Q: How does a nanobody grip a helical surface where glutamates and lysines lie among leucines and isoleucines, so that charges need partners right beside patches that prefer to be dry? The target is the FlgN protein from Hathewaya.

Target sequence: MKEKLKDVLQREKGIFKELLGLLEEQHIFIVKNKSFDLESILEKIGDKNKEVAKIELERRSHLGDESMLDFVKRSEDEELELLYRDVKKLVYELKLQKETNETLVKQSLVFTNQLLNLLNPSKTNLKTYNSIGKVTR

Starting nanobody: QVQLVESGGGLVQPGRSLRLSCAASGYDISYRPMAWYRQAPGKQRELVASILSEDRLDYADSVKGRFTISRDNGKNTVYLQMNSLKPEDTAVYYCNVEARNYWGQGTQVTVSS

In silico complex, binder last:
């Protein structure tokens, strides 16, 4: 059981490192306005997210109803604890980079809409929603 | 506590080779965008080479075919192999973490007779 979870966490750590690199590359392409590269990187990120979903399902299949935290605590296994801590740190870094990229995209769309309004003010389109990152509420 | 340390610069004759190294500490370079930039006296800093996710490589036109960027994740180190050096390659070369604001102190490369 715990050896299978160590293997899953090692593989998950690798997948998360690869995803972080793709999100950092996305950041670069947003900042440098590389539109064609942005389309390609989105496909790669999507494929990596499918890998994340698969490894997360595998991890859950080994844990059943028990939380990963509770299993790590009761295992008293230092290697498993370090792997879990490393994965949690990567999740935090991924969240931060994803949020950064989303903010940059929102700012780019706001600027573009402002420029379009200046160039064609009679067609300011209130139904044309500045919708990057709008949360449904 | 991120530190980038460049090494391998020096004075060489035209047509010779140098290999620059950038050792990173406090930052895991695996799969993450890394780059080499250079700045000649009186010029703007320019991109020389980058290595991106999945080891996708990009080079300035002026160095294509002569320079090769690579990395060794086990040593947490990025390299720039510079072949067929020309006087116009004379500059301070900087290692850079592309997605962050981390720079090394630079290493001087001088190509002169």

A: Mutations in the binding loops, the CDRs, probe that problem. Every structure and binding effect here is computed, and none is measured. Residues are numbered sequentially along each chain, without an antibody scheme.

Q: The first trial is P33->L in CDR1. True or false: the binder is no longer predicted to bind as well as the starting design.

A: True, it binds far less well in the prediction. Binder P33 rests against target E24, E25 and I28, while the leucine variant has no reliable placement. A compact ring may fit where a longer side chain cannot.

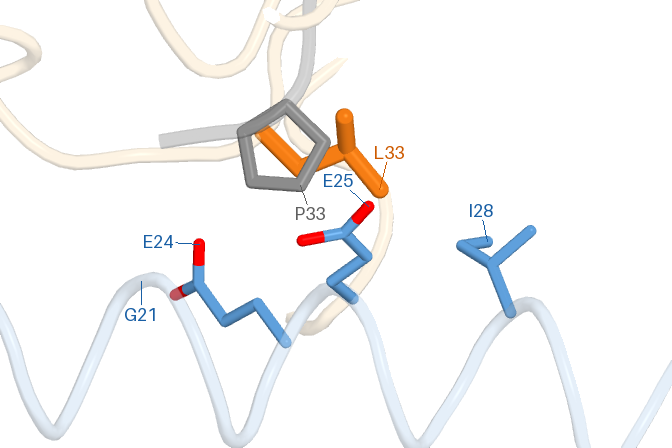
P33->L near target G21, E24, E25 and I28, with the old side chain gray, the new one orange and target residues blue. Each close-up shows one of several predicted models, with close polar atoms joined by dashes; the description keeps to bonds found in a majority of the models.

Q: Is the predicted effect of P33->G, L57->I and R100->L on affinity positive, negative or null?

A: Negative, and the binder sits differently. Glycine trades proline's packing for a backbone hydrogen bond to target E24. In CDR3, L100 touches target L96 but gives up arginine's salt bridge to E24 and hydrogen bond to Q97. Position 57 makes no lasting contact either way. Either loss could be responsible.

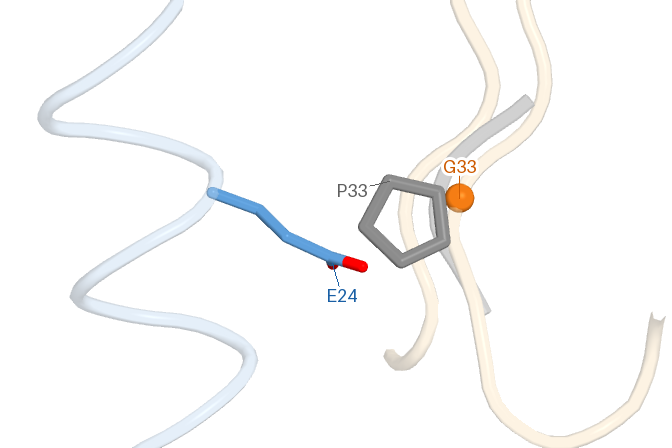
P33->G beside target E24, with the old binder laid onto the new pose.

Q: Is the D28->Y variant, changed in CDR1, predicted to bind less well than the starting design?

A: No, better, and it becomes the best design so far. Aspartate's salt bridge to target K17 gives way to a ring lying against K17 and L90. Covering lysine's hydrocarbon stem and a leucine plausibly helps, although binder R32 loses its packing against target L20 and E24.

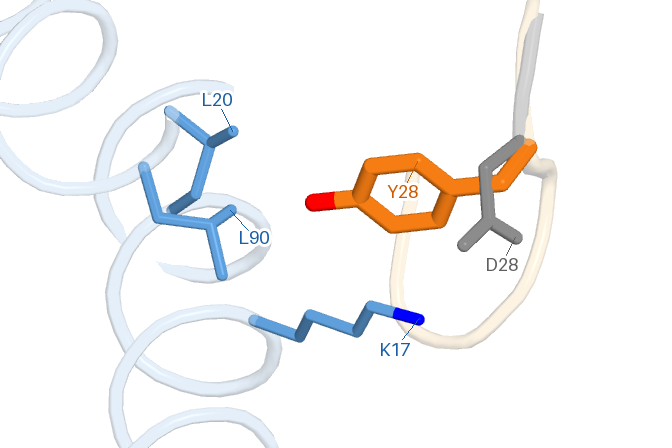
D28->Y near target K17, L20 and L90.

Q: True or false: the variant with Y28->D, S30->D and E98->A is predicted to bind less tightly than the best design so far.

A: True, less tightly. Binder D28 and D30 both pair with target K17, which S30 only grazes, but the contact with L90 goes. In CDR3, A98 still touches target I28 without glutamate's salt bridge to K32. More acid around one lysine apparently fails to repay these losses.

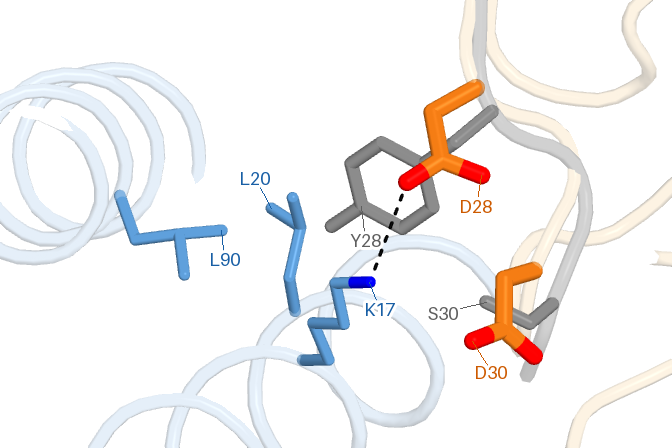
Y28->D and S30->D near target K17, L20 and L90.

Q: If the binder carried Y31->W, S53->D and R56->N, would its predicted binding get stronger?

A: No, it would weaken greatly, with no dependable binding mode. Binder Y31 lies against target K17 and E18, while in CDR2, S53 hydrogen-bonds to target E25 and R56 forms a salt bridge with it. Adding an acid there while removing a positive charge could cause repulsion, and tryptophan may be too large.

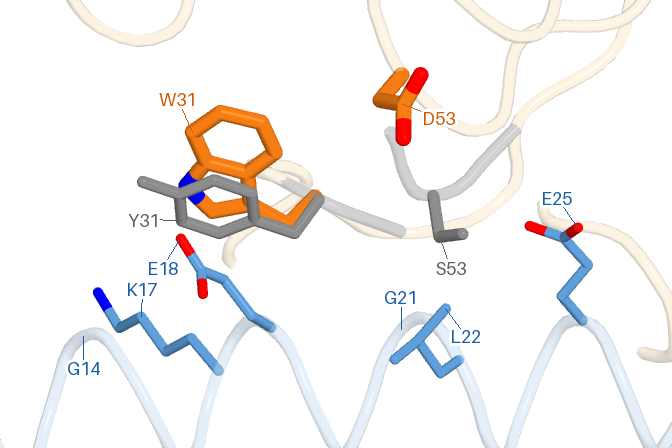
S53->D and Y31->W near target K17, E18, G21, L22 and E25, with the variant laid onto the earlier pose.

Q: True or false: with Y28->N, S53->R and E98->I, the modelled binder no longer binds as well as the best design so far.

A: True, far less well. Binder N28 only brushes target K17, and I98 keeps target I28 but loses the K32 salt bridge. Binder R53 pairs with target E25, yet abandons serine's fit against G21 and L22 and approaches the positive K44. That lysine also loses its salt bridge with binder E54.

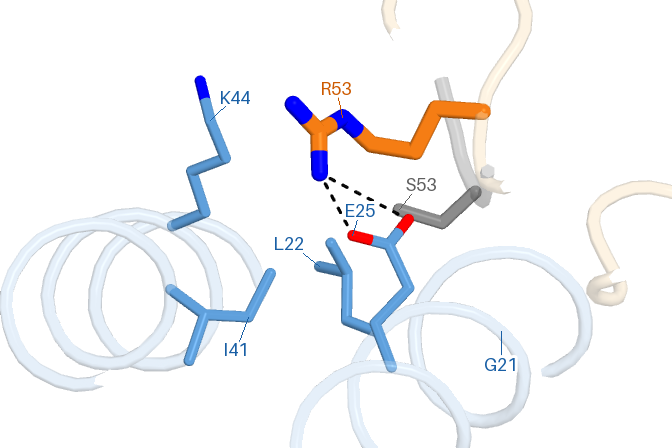
S53->R near target G21, L22, E25 and K44.

Q: Is the computed effect of Y28->Q, R32->M and R56->Y on affinity positive, negative or null?

A: Strongly negative, and no convincing complex emerges. Binder R32 pairs with target E24 and E93, and R56 with E25. Neutral replacements cannot form these salt bridges, a likely cost on an acidic surface, though the ring at 28 is gone too.

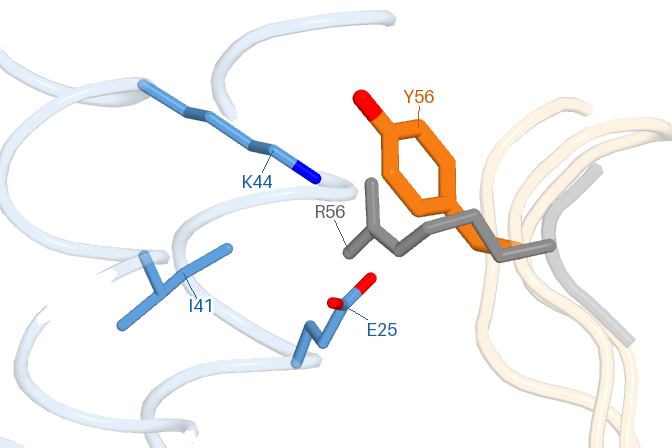
R56->Y near target E25, I41 and K44, with the variant laid onto the earlier pose.

Q: Is the variant with S53->T, E54->Y and A99->Y expected to bind less well than the best design so far?

A: Yes, far less well. Binder T53 keeps serine's contacts and adds a hydrogen bond to the backbone of target G21. Binder Y54 exchanges the target K44 salt bridge for hydrogen bonds to E18 and K48. Where A99 touches target E24, tyrosine also reaches H27 and Q97. These richer contacts do not explain the decline.

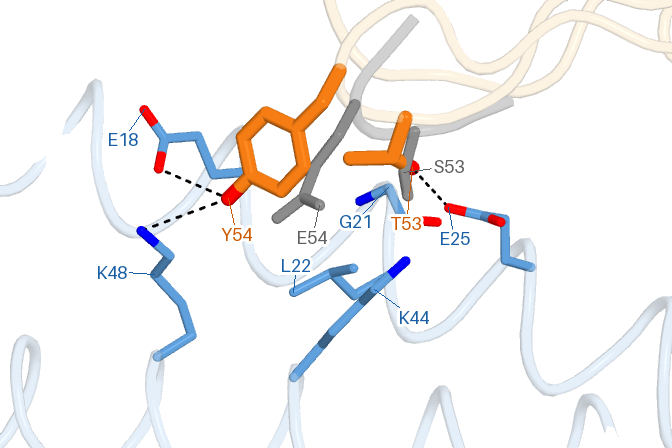
S53->T and E54->Y near target E18, G21, E25, K44 and K48.

Q: True or false: the variant with Y28->E, D58->Y and E98->D is predicted to bind less tightly than the best design so far.

A: True, much less tightly, and its position is uncertain. Binder Y28's ring leaves target K17 and L90, and a shorter acid at 98 may struggle to reach target I28 and K32. Binder D58 has no stable contact to lose. The cause remains unclear.

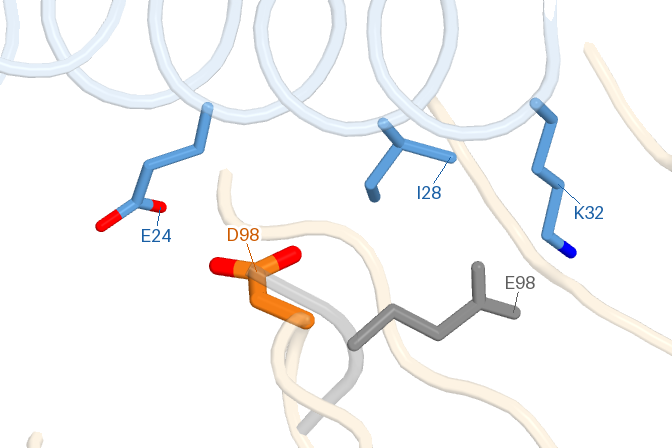
E98->D near target E24, I28 and K32, with the variant laid onto the earlier pose.

Q: If the binder carried Y31->F, E54->G and A99->V, would its modelled binding get stronger?

A: Yes, and all three carry forward. Binder F31 covers target K17 and E18 as tyrosine does, while V99 extends alanine's contact with E24 to H27 and I28. Binder G54 gives up target K44, and R56 shifts from that lysine to pair with D37, though near the positive K34. Valine's fuller packing may help, but no mutation is tested alone.

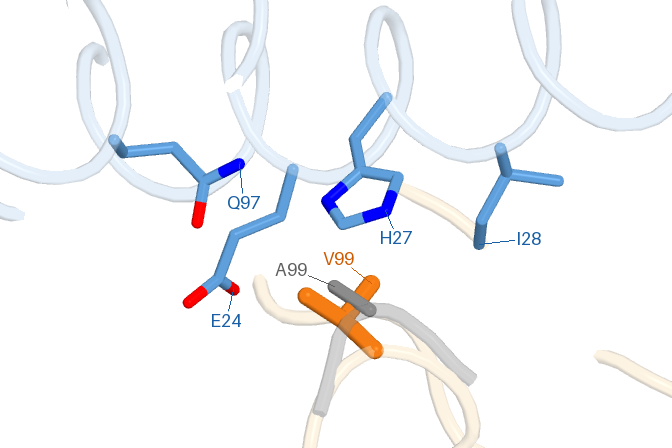
A99->V near target E24, H27, I28 and Q97.

Q: True or false: with Y28->D alone, the binder is no longer predicted to bind as well as the best design so far.

A: False; it binds about as well in the prediction, and tyrosine stays. Packing against target K17 and L90 becomes a salt bridge to K17, and binder E98 regains contact with target I28. Tyrosine's earlier advantage seems to depend on the surrounding residues.

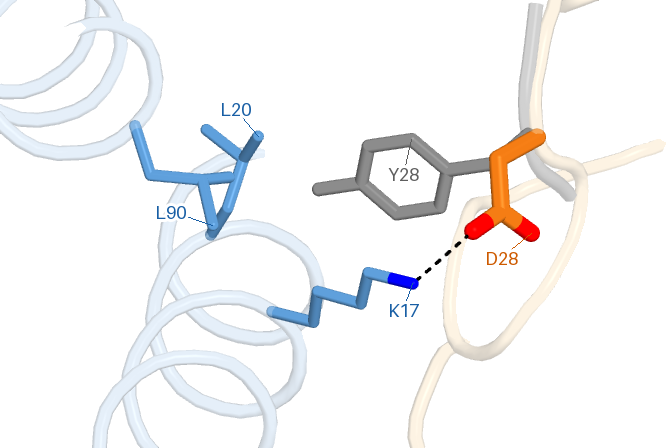
Y28->D near target K17, L20 and L90.

Q: Is the predicted effect of Y28->D, F31->Y and L52->T on affinity positive, negative or null?

A: Negative. Binder D28 pairs with target K17, a neutral exchange on its own, and Y31 keeps phenylalanine's partners. In CDR2, L52 lies against target E25 and F29; threonine hydrogen-bonds to E25 but loses F29, and binder S53 loses its backbone bond to E25. Uncovering that aromatic ring is a plausible cost, though tyrosine may contribute.

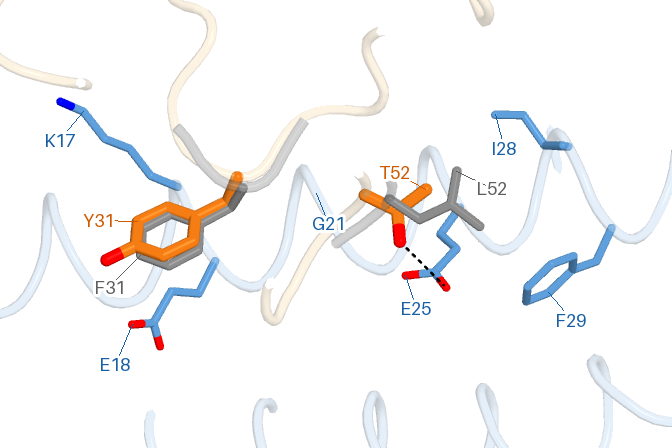
F31->Y and L52->T near target K17, E18, E25 and F29.

Q: Is the variant with F31->E, S53->Y and R56->E predicted to bind less well than the best design so far?

A: Yes, far less well, with no trustworthy arrangement. Glutamate replaces a ring beside target E18 and an arginine paired with target D37, inviting repulsion at both places. Tyrosine may also crowd serine's space against target G21, L22 and E25.

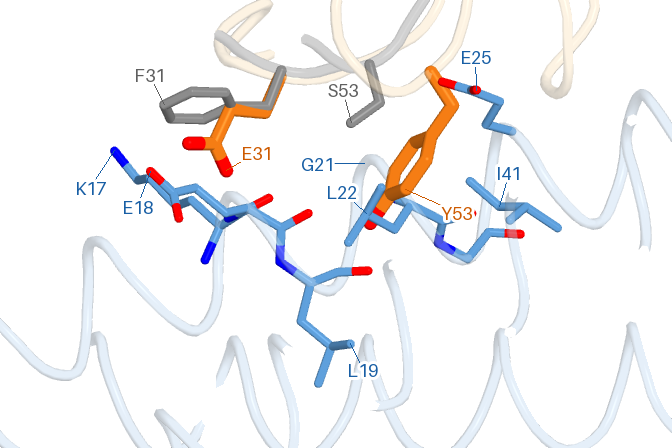
S53->Y and F31->E near target K17, E18, G21, L22 and E25, with the variant laid onto the earlier pose.

Q: True or false: the variant with Y27->I, Y28->D and E98->M is predicted to bind less tightly than the best design so far.

A: False; it binds more tightly in the model, and all three carry forward. Binder M98 replaces a salt bridge to target K32 with hydrophobic contact against I28. In CDR1, I27 drops tyrosine's glancing touch on target E24, while D28 leaves L90 but rests against K17 and pairs with it. Since Y28->D alone is neutral, the gain probably involves 27 or 98.

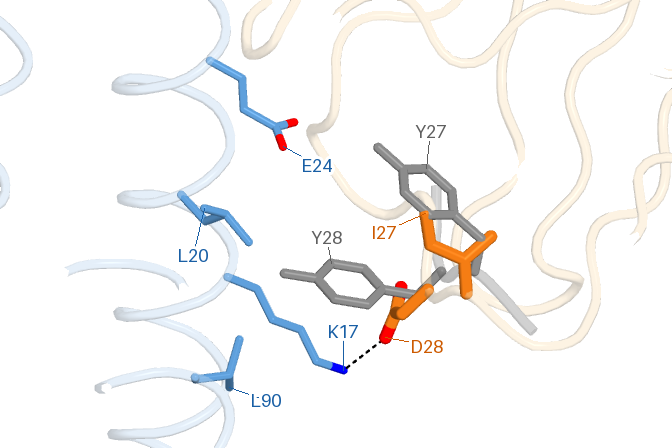
Y28->D and Y27->I near target K17, L20, E24 and L90.

Q: If the binder carried F31->Y, L57->T and V99->A, would its predicted binding get stronger?

A: No, it would weaken greatly. Binder A99 keeps target E24 but loses H27 and I28, and binder R56 lets go of target F29 and D37. Position 31 keeps its partners and 57 stays out of steady contact. This fits a useful role for valine without isolating it.

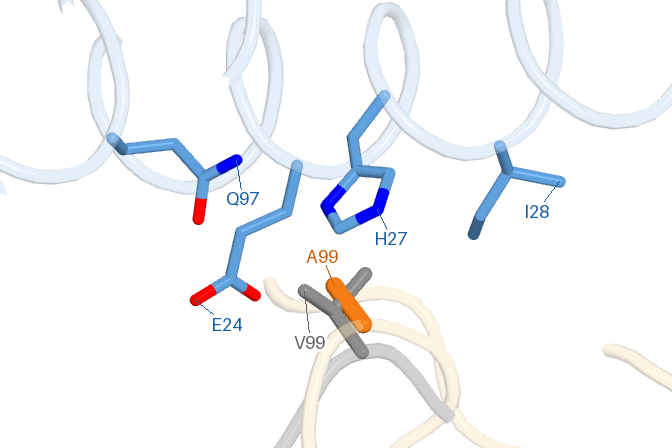
V99->A near target E24, H27, I28 and Q97.

Q: True or false: with S53->I, M98->I and V99->Y, the modelled binder no longer binds as well as the best design so far.

A: True, far less well, and it finds no settled position. Isoleucine lacks the hydroxyl that binder S53 offers target E25. Branching at 98 and a large ring at 99 could also disturb the fit of methionine and valine around target I28.

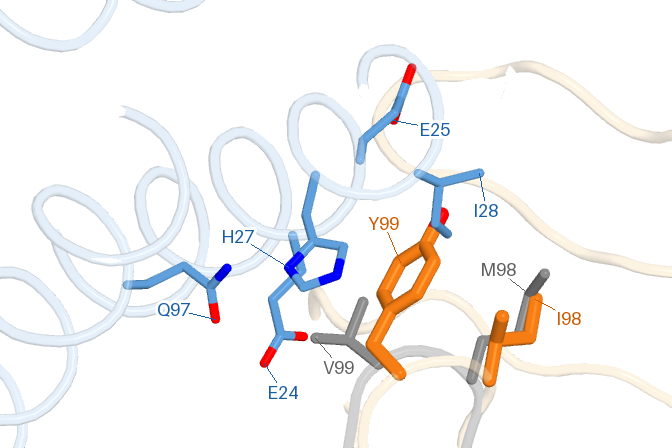
V99->Y and M98->I near target E24, H27, I28 and Q97, with the variant laid onto the earlier pose.

Q: Is the computed effect of P33->N, L52->Y and R100->N on affinity positive, negative or null?

A: Strongly negative, with no reliable placement. The mutations remove binder P33 from target E24 and I28, enlarge the side chain against E25 and F29, and take away the charge pairing binder R100 with E24. Any of these could matter.

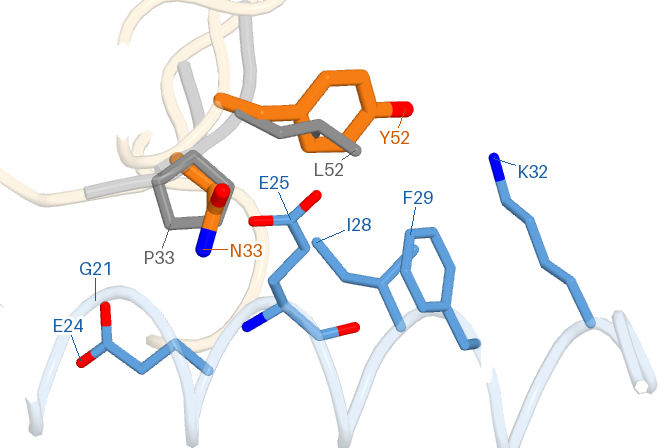
P33->N and L52->Y near target E24, E25, I28 and F29.

Q: Is the G54->H variant predicted to bind less well than the best design so far?

A: Yes, far less well. Binder G54 just skims target E25, whereas histidine lies against K17 in a changed binding orientation. A ring here may upset the loop's shape or fit, although glutamate is accommodated in earlier designs.

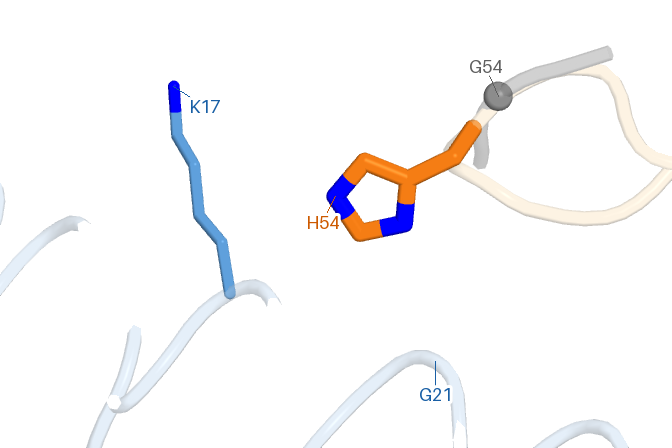
G54->H near target K17 and G21, with the old binder laid onto the new pose.

Q: Which design is best overall?

A: The one carrying Y27->I, Y31->F, E54->G, E98->M and A99->V, with D28 as at the start. It is predicted to bind far better than the starting design, through a confidently modelled interface.

Final sequence: QVQLVESGGGLVQPGRSLRLSCAASGIDISFRPMAWYRQAPGKQRELVASILSGDRLDYADSVKGRFTISRDNGKNTVYLQMNSLKPEDTAVYYCNVMVRNYWGQGTQVTVSS

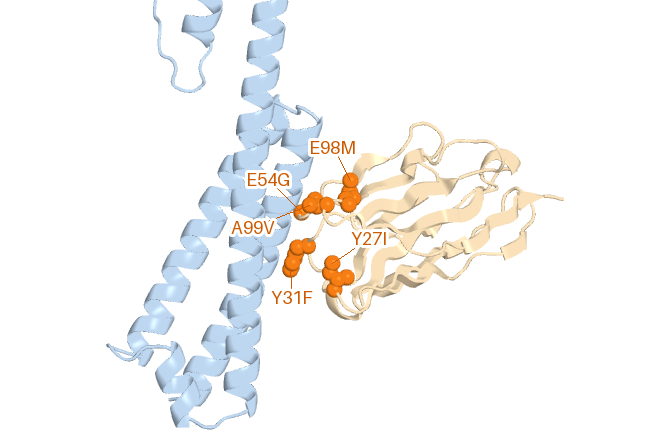
The whole final complex, with the target pale blue, the binder pale orange and side chains that differ from the start as orange spheres.

Q: What does this target want from a binder?

A: The predictions favor positive charges facing its acids: binder R32 and R100 at target E24, and R56 at D37. They favor moderately sized hydrophobic side chains alongside, with binder P33, M98 and V99 around target I28 and L52 against F29. Binder F31 covers target K17 and E18, and either aspartate or tyrosine at 28 can serve K17. In CDR2, the small S53 hydrogen-bonds to target E25, with glycine next to it.

They disfavor leucine at binder position 33 and histidine at 54, each tested alone. From combined mutations, and so less certainly, they also disfavor removing the arginines, enlarging 53, placing acids opposite target acids, and putting tyrosine at 99.